Swaps in a minibinder against a Centruroides calmodulin-like protein

Target, the calmodulin-like protein from Centruroides: MDNLSSEQITLLQEAFSLFDKDGTGTLSCTEFGTLIRSLGYNPSEVELNAIADELSERGIDTIDFSTFLHLINKHMKDTFNKKDILDAFKILDRYGTGFINANELRYILTTQGEKLTNEEVDELFQEVKIDDEGRIIYDEFVKLVLSNL

Starting binder: SDKEIRKAQLEQGRRRLDRAEELVDKVKKAGNPDAKRLRFLYLFAKLLFKIAEIAHDRVDEDDDEAKEEYRKANKVAYAFQLKVIGLAADALQ

This is the structural model for those sequences.
């Protein structure tokens, strides 16, 4: 993610507004920390201290939306790699086999929560290798996903 | 509280998926050749979010491993959602 698109800015504005319940247009530094963690960032104390130091040097006590965007752009470019995605699949593969049964994954994806339809699963699996025993080697699935980025 | 933060994270994740779907649908309606690729990536974003939901259901405040498992799952789901949204937005320009 190199620069924030207008759609990404809209998402951030909505999240900022949810934390600014009183409509002041600003967040405290504590509220900023809570908001960024709720967005999925996991800054260390060193990183938080660096942000606090920058704000103190600039004489900023509260964070308006433009400052919020600046801090996100400067400090919080999220990336992921293959390992990050493989670690997520290990949540489904508790014995560390390296595969997941395609029918089991379909069941997981089509049940409660953020569901996919069976048609959506068919679309997702279209290019995925499924062996003679119905297994997905998820290292190969992740390689396919990364090749499409 | 940490519990409230995790609930907010999942709510925001659902909103990001809705936004990604809207954008990917617009790419398809525009006839952009990236539409099929972006739809595949959007569906994978839903898969990663489902994994984050499963990890969330396992969280116990006394279980540091379960909390870390959720944190990692949510982090990658979030980052992937933003990537899909960014790619779809770029395709519409």
């Amino acid at each position: 993610m190199d620069n924030l698109s207008s759609e990404q800015i809209t998402l951030l504005q909505e999240a900022f507004s949810l934390f600014d319940k009183d409509g002041t247009g600003t967040l405290s530094c504590t509220e900023f920390g809570t908001l960024i963690r709720s967005l999925g960032y996991n800054p260390s104390e060193v990183e938080l201290n660096a942000i606090a130091d920058e704000l103190s040097e600039r004489g900023i006590d509260t964070i308006d939306f433009s400052t919020f965007l600046h801090l996100i752009n400067k400090h919080m470019k999220d990336t992921f790699n293959k390992k990050d995605i493989l670690d997520a699949f290990k949540i489904l593969d508790r014995y560390g086999t390296g595969f997941i049964n395609a029918n089991e994954l379909r069941y997981i994806l089509t049940t409660q929560g953020e569901k996919l339809t069976n048609e959506e699963v068919d679309e997702l699996f279209q290019e995925v290798k499924i062996d003679d025993e119905g297994r997905i080697i998820y290292d190969e699935f992740v390689k396919l996903v990364l090749s499409n980025l | 509280s940490d519990k409230e933060i995790r609930k907010a994270q999942l709510e925001q994740g659902r909103r990001r998926l809705d936004r990604a779907e809207e954008l990917v649908d617009k790419v398809k309606k525009a006839g952009n050749p990236d539409a099929k690729r972006l739809r595949f990536l959007y569906l994978f974003a839903k898969l990663l979010f489902k994994i984050a939901e499963i990890a969330h259901d396992r969280v116990d405040e006394d279980d540091d491993e379960a909390k870390e498992e959720y944190r990692k799952a949510n982090k990658v789901a979030y980052a992937f959602q933003l990537k899909v949204i960014g790619l779809a937005a770029d395709a519409l320009q």

All structures here were modelled, and every statement about binding is a prediction drawn from them, not a measurement.

Round 1. L17F+F44Y was made on the starting binder, the first incumbent. Binder L17 lay against target E114, and F44 sat among target I85, F89, F141 and V145. Predicted affinity stayed level with the incumbent. F17 kept the E114 contact, while Y44 traded I85 for L124 and hydrogen-bonded to the F141 backbone. Binder K46 lost its bonds to target K115 and E120, which may have offset any gain.

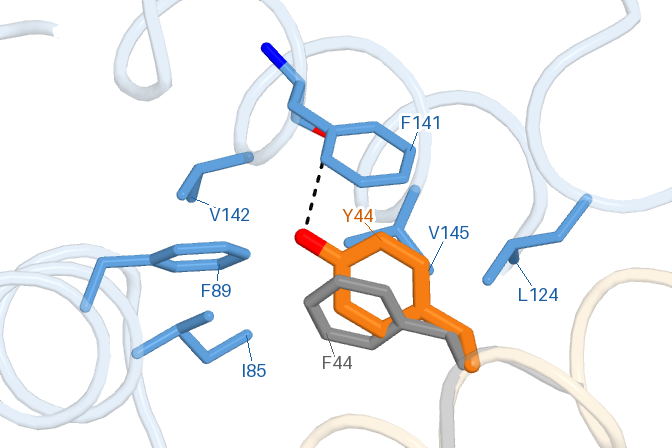
F44Y among target I85, F89, L124, F141 and V145, with the old side chain gray, the new one orange and target residues blue. These views use one predicted model apiece and draw its polar contacts as dashes; a bond that most other predictions lack is treated as absent in the text.

Round 2. R14K+L48I changed two marginal binder residues: R14 grazed target E114, and L48 grazed target I85 and A88. The pair was predicted to be a neutral change. Both replacements stayed just as marginal, as might be expected when charge and size are largely conserved.

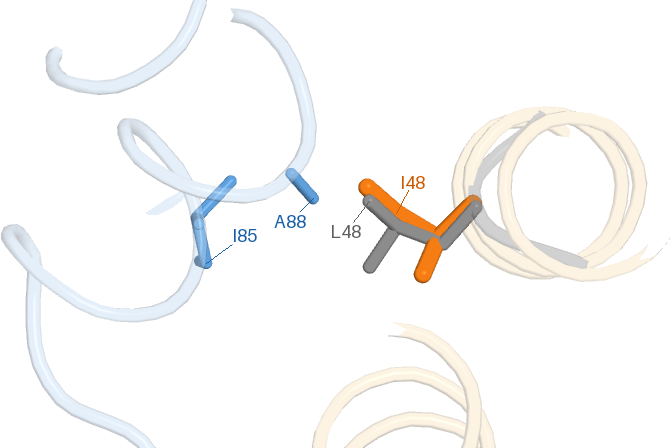
L48I beside target I85 and A88.

Round 3. F44W+F49K altered the binder's second helix, where F44 occupied the target's hydrophobic pocket and F49 rested on target E114. The swaps made no difference to computed binding. W44 kept the old contacts and added target L124 and V142, and K49 formed a salt bridge with E114. Binder F40 lost touch with target F141, so the larger ring may simply have redistributed the packing.

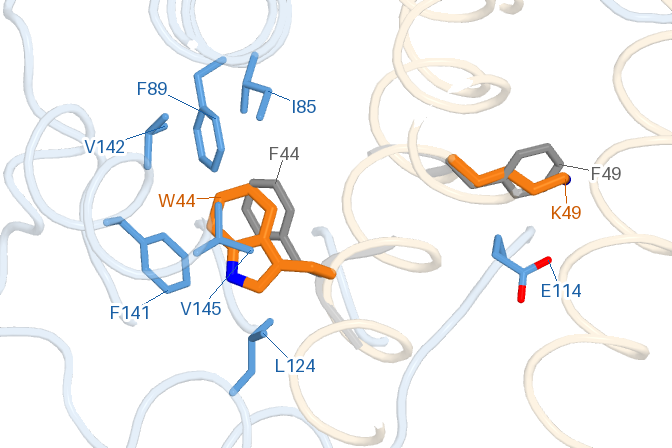
F44W and F49K with target I85, F89, E114, L124, F141, V142 and V145.

Round 4. In R19E+Y78F, the first swap replaced a binder arginine that bridged to target E7 and E14 and touched L11. The second replaced a tyrosine that lay on target L39 and Y41 and hydrogen-bonded to the latter. The modelled interface bound no differently. E19 put a like charge near E7, and F78 rested on target G40 and Y41 without the hydrogen bond. The lost polar contacts apparently contributed little.

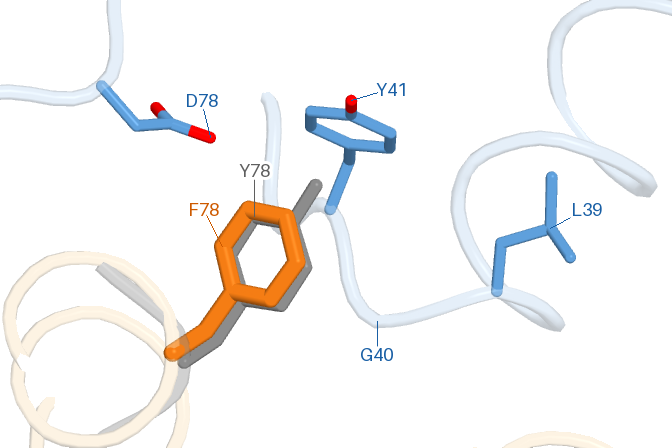
Y78F near target L39, G40 and Y41.

Round 5. R37D+K46R changed two basic binder residues. R37 touched target N148 and hydrogen-bonded to its backbone; K46 bonded to the target K115 backbone, leaned on L116 and bridged to E120. The pair was likely a wash for predicted binding. R46 reproduced the lysine's contacts, while the short D37 scarcely reached N148, suggesting that this bond was dispensable.

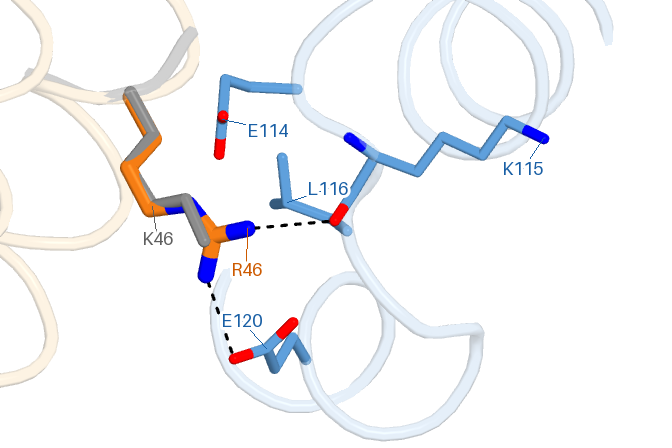
K46R with target K115, L116 and E120.

Round 6. R19L acted alone on the binder's first helix, where the arginine paired with target E7 and E14 and touched L11. Computed affinity remained at the incumbent's level. L19 lay against E7 and L11 with no salt bridges. Together with round 4, this implied that a positive charge was optional here, perhaps because water competes for such charge pairs.

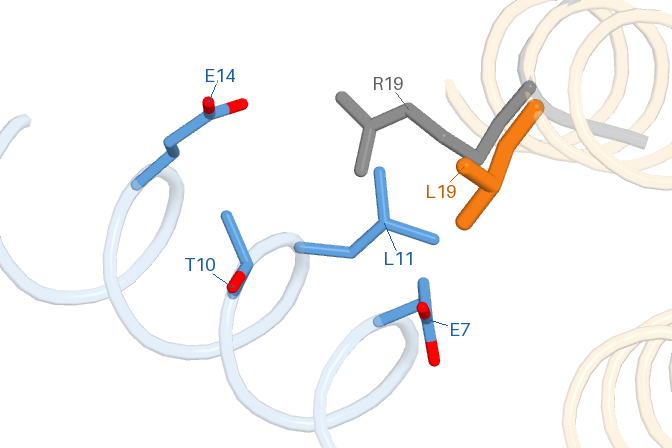
R19L facing target E7, L11 and E14.

Round 7. K46E reversed the charge of the binder lysine that contacted target K115, L116 and E120. This was predicted to be neutral for binding. E46 kept only the L116 contact, but binder K50 gained a hydrogen bond to the target E114 backbone and binder I54 reached target I108. Those adjustments may have compensated for the lost bonds.

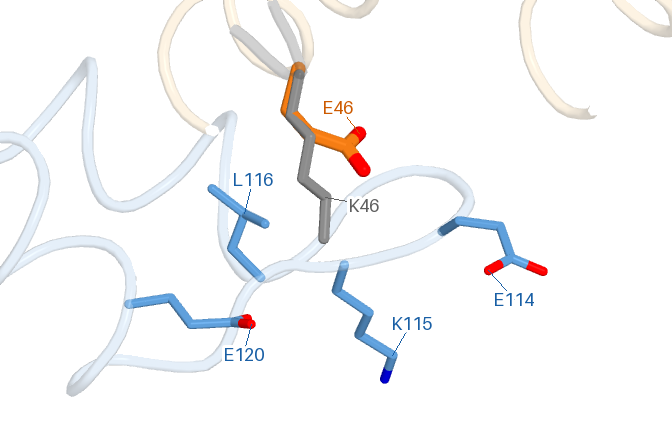
K46E beside target K115, L116 and E120.

Round 8. L48F enlarged a binder residue that only brushed target I85 and A88. The swap had no predicted effect on binding. F48 settled against target I85, A88, F89 and V145, while binder F40 lost F141 and V145. As in round 3, added bulk seemed to shift contacts around an already occupied pocket.

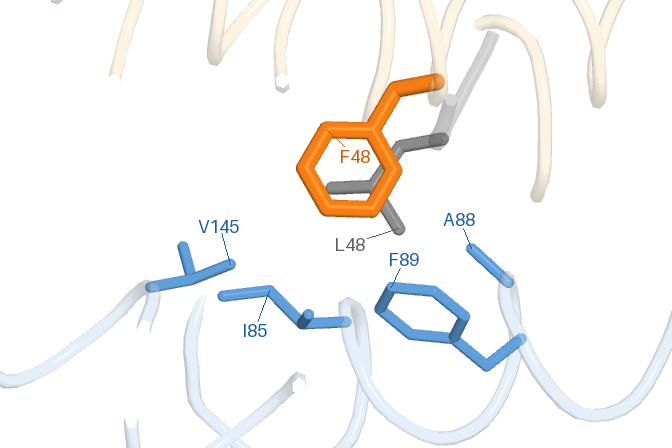
L48F with target I85, A88, F89 and V145.

Round 9. A55Q+I85V changed binder A55, in faint contact with target I91, and binder I85, which skimmed target E7, Q8 and L11. The interface was expected to bind about as before. Q55 lay on I91, but binder E69 lost that contact, and V85 rested on E7 and L11. At I91, one partner seemed merely to have replaced another.

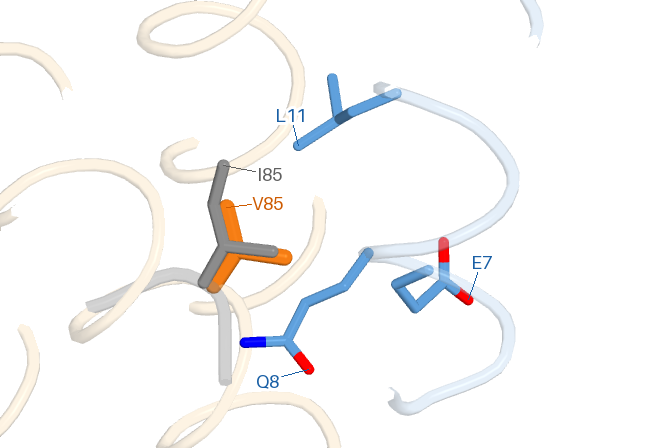
Binder swap I85V near target E7, Q8 and L11.

Round 10. Y78W put a larger ring on the binder's third helix, where the tyrosine touched target L39 and hydrogen-bonded to Y41. It was likely another wash for modelled binding. W78 lay on target G40 and Y41, much as F78 had, and binder Q12 and R16 picked up contacts with L39. More aromatic surface appeared to offer little at this loop.

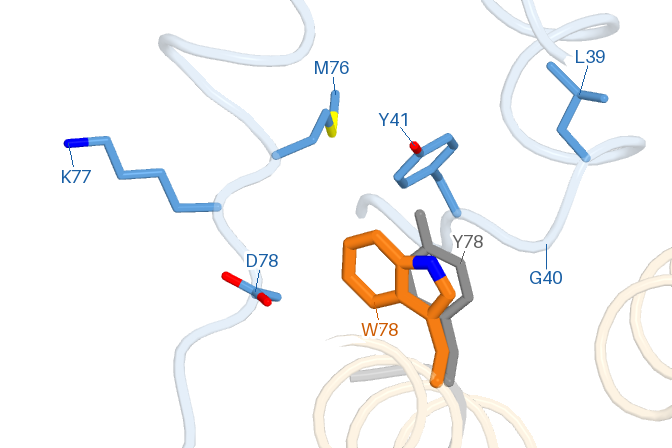
Y78W alongside target L39, G40, Y41 and D78.

Round 11. Y78K replaced the same tyrosine, next to target L39 and Y41, with a flexible, charged side chain. Predicted affinity rose above the incumbent's, and this variant became the new incumbent. K78 kept the packing and hydrogen bond with Y41, and added a hydrogen bond to the L39 backbone and a salt bridge to target D78. Binder A8, Q9 and Q12 also gained contacts with target S38, G40 and L39, respectively. A slender hydrogen-bond donor may have suited this backbone better than a ring, letting the first helix settle closer.

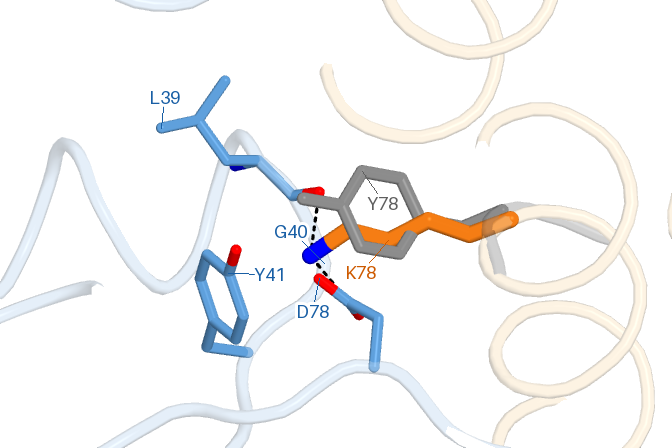
Y78K with target L39, G40, Y41 and D78.

Round 12. K83Q+I85L was built on the Y78K incumbent, in which binder K83 lay on target F80 and binder I85 on target E7. The pair was computed to be a neutral change. Q83 kept the F80 contact, which presumably needed no charge, and L85 made only a glancing contact with target L11.

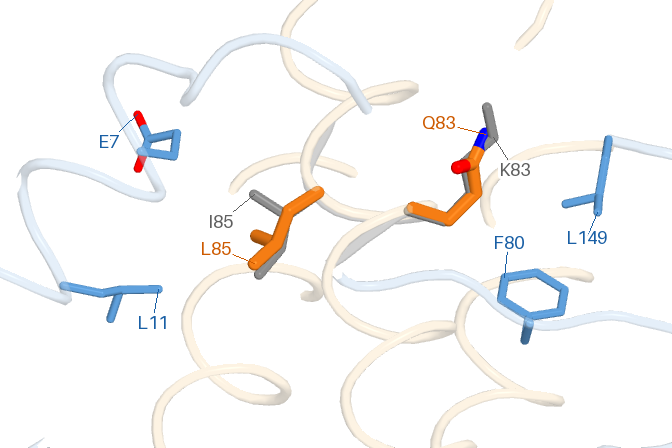
Binder swaps K83Q and I85L with target E7, L11 and F80.

Round 13. Q12F+G86D changed binder Q12, which touched target L39, and binder G86, which had no lasting target contact. The pair was predicted to improve binding and was carried forward in the new incumbent. F12 nestled among target A15, L18, F19, S38 and L39, a largely nonpolar patch well suited to an aromatic ring. D86 hydrogen-bonded to target S5 and Q8. Either could have supplied the gain, since neither was tried alone.

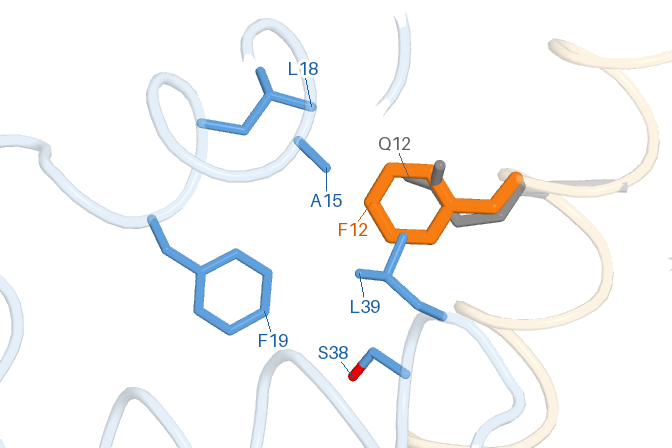
Q12F among target A15, L18, F19, S38 and L39.

Round 14. A79S added a hydroxyl to a binder residue lying against target D78, T79 and F80. In the prediction, the interface bound no differently from the incumbent's. S79 hydrogen-bonded to D78 and stayed on F80 but lost T79, plausibly an even exchange of packing for a polar bond.

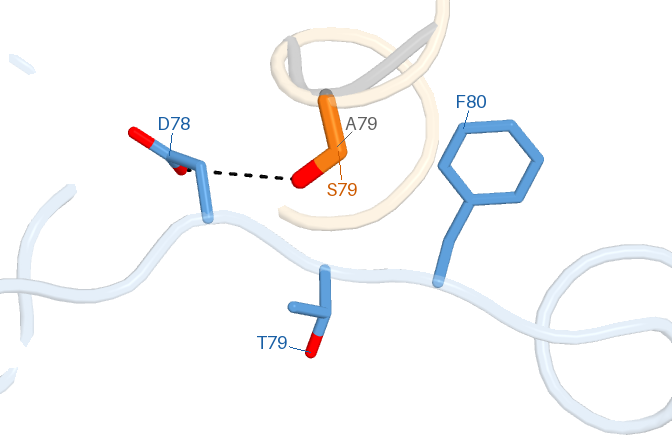
A79S against target D78, T79 and F80.

Round 15. K78N shortened and neutralized the binder lysine that engaged target L39, Y41 and D78. It was likely a wash for predicted binding, and the incumbent stood. N78 retained only the hydrogen bond to the L39 backbone. The salt bridge therefore seemed inessential, at least in this background. The backbone bond, shared by lysine and asparagine but by none of the aromatics, was the likelier source of the round 11 gain.

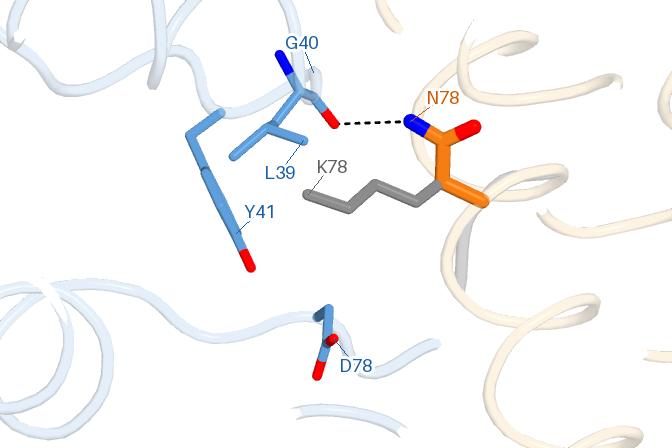
K78N near target L39, Y41 and D78.

The best design was the round 13 incumbent, carrying Q12F+Y78K+G86D. It was predicted to bind far better than the start, with a confidently modelled interface.

Final binder: SDKEIRKAQLEFGRRRLDRAEELVDKVKKAGNPDAKRLRFLYLFAKLLFKIAEIAHDRVDEDDDEAKEEYRKANKVAKAFQLKVIDLAADALQ

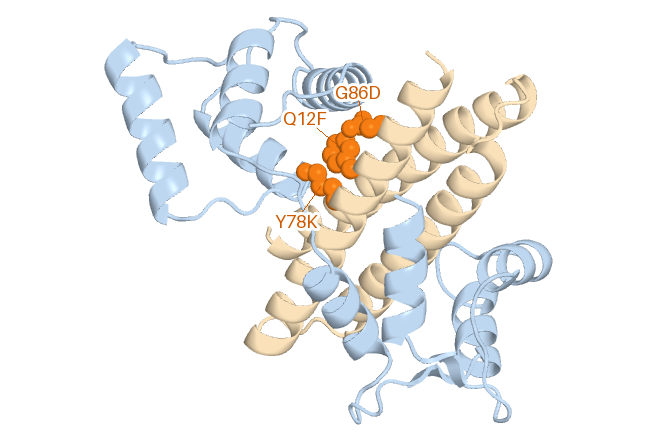
The final complex, with the target pale blue, the binder pale orange and the side chains that differ from the start as orange spheres.

The predictions favored keeping a hydrophobic core of binder F40, F44, L47 and I51 against the target surface formed by F89, L92, L109, L124, F141 and V145. Binder V76 and F80 extended it onto target F80. Of these binder positions only 44 was varied, and only among aromatics, so their importance was inferred from contacts.

The predicted gains came outside that core. They favored a slim hydrogen-bond donor, lysine or asparagine, at binder position 78 facing the target L39 backbone. They also favored, as a pair, phenylalanine at 12 for the patch around target L18 and F19, and aspartate at 86 for target S5 and Q8.

No round was predicted to weaken binding, so the choices to avoid were those that brought no computed benefit: aromatics at binder position 78, extra bulk at 44 or 48, and changes of charge at 19, 37, 46, 49 or 83.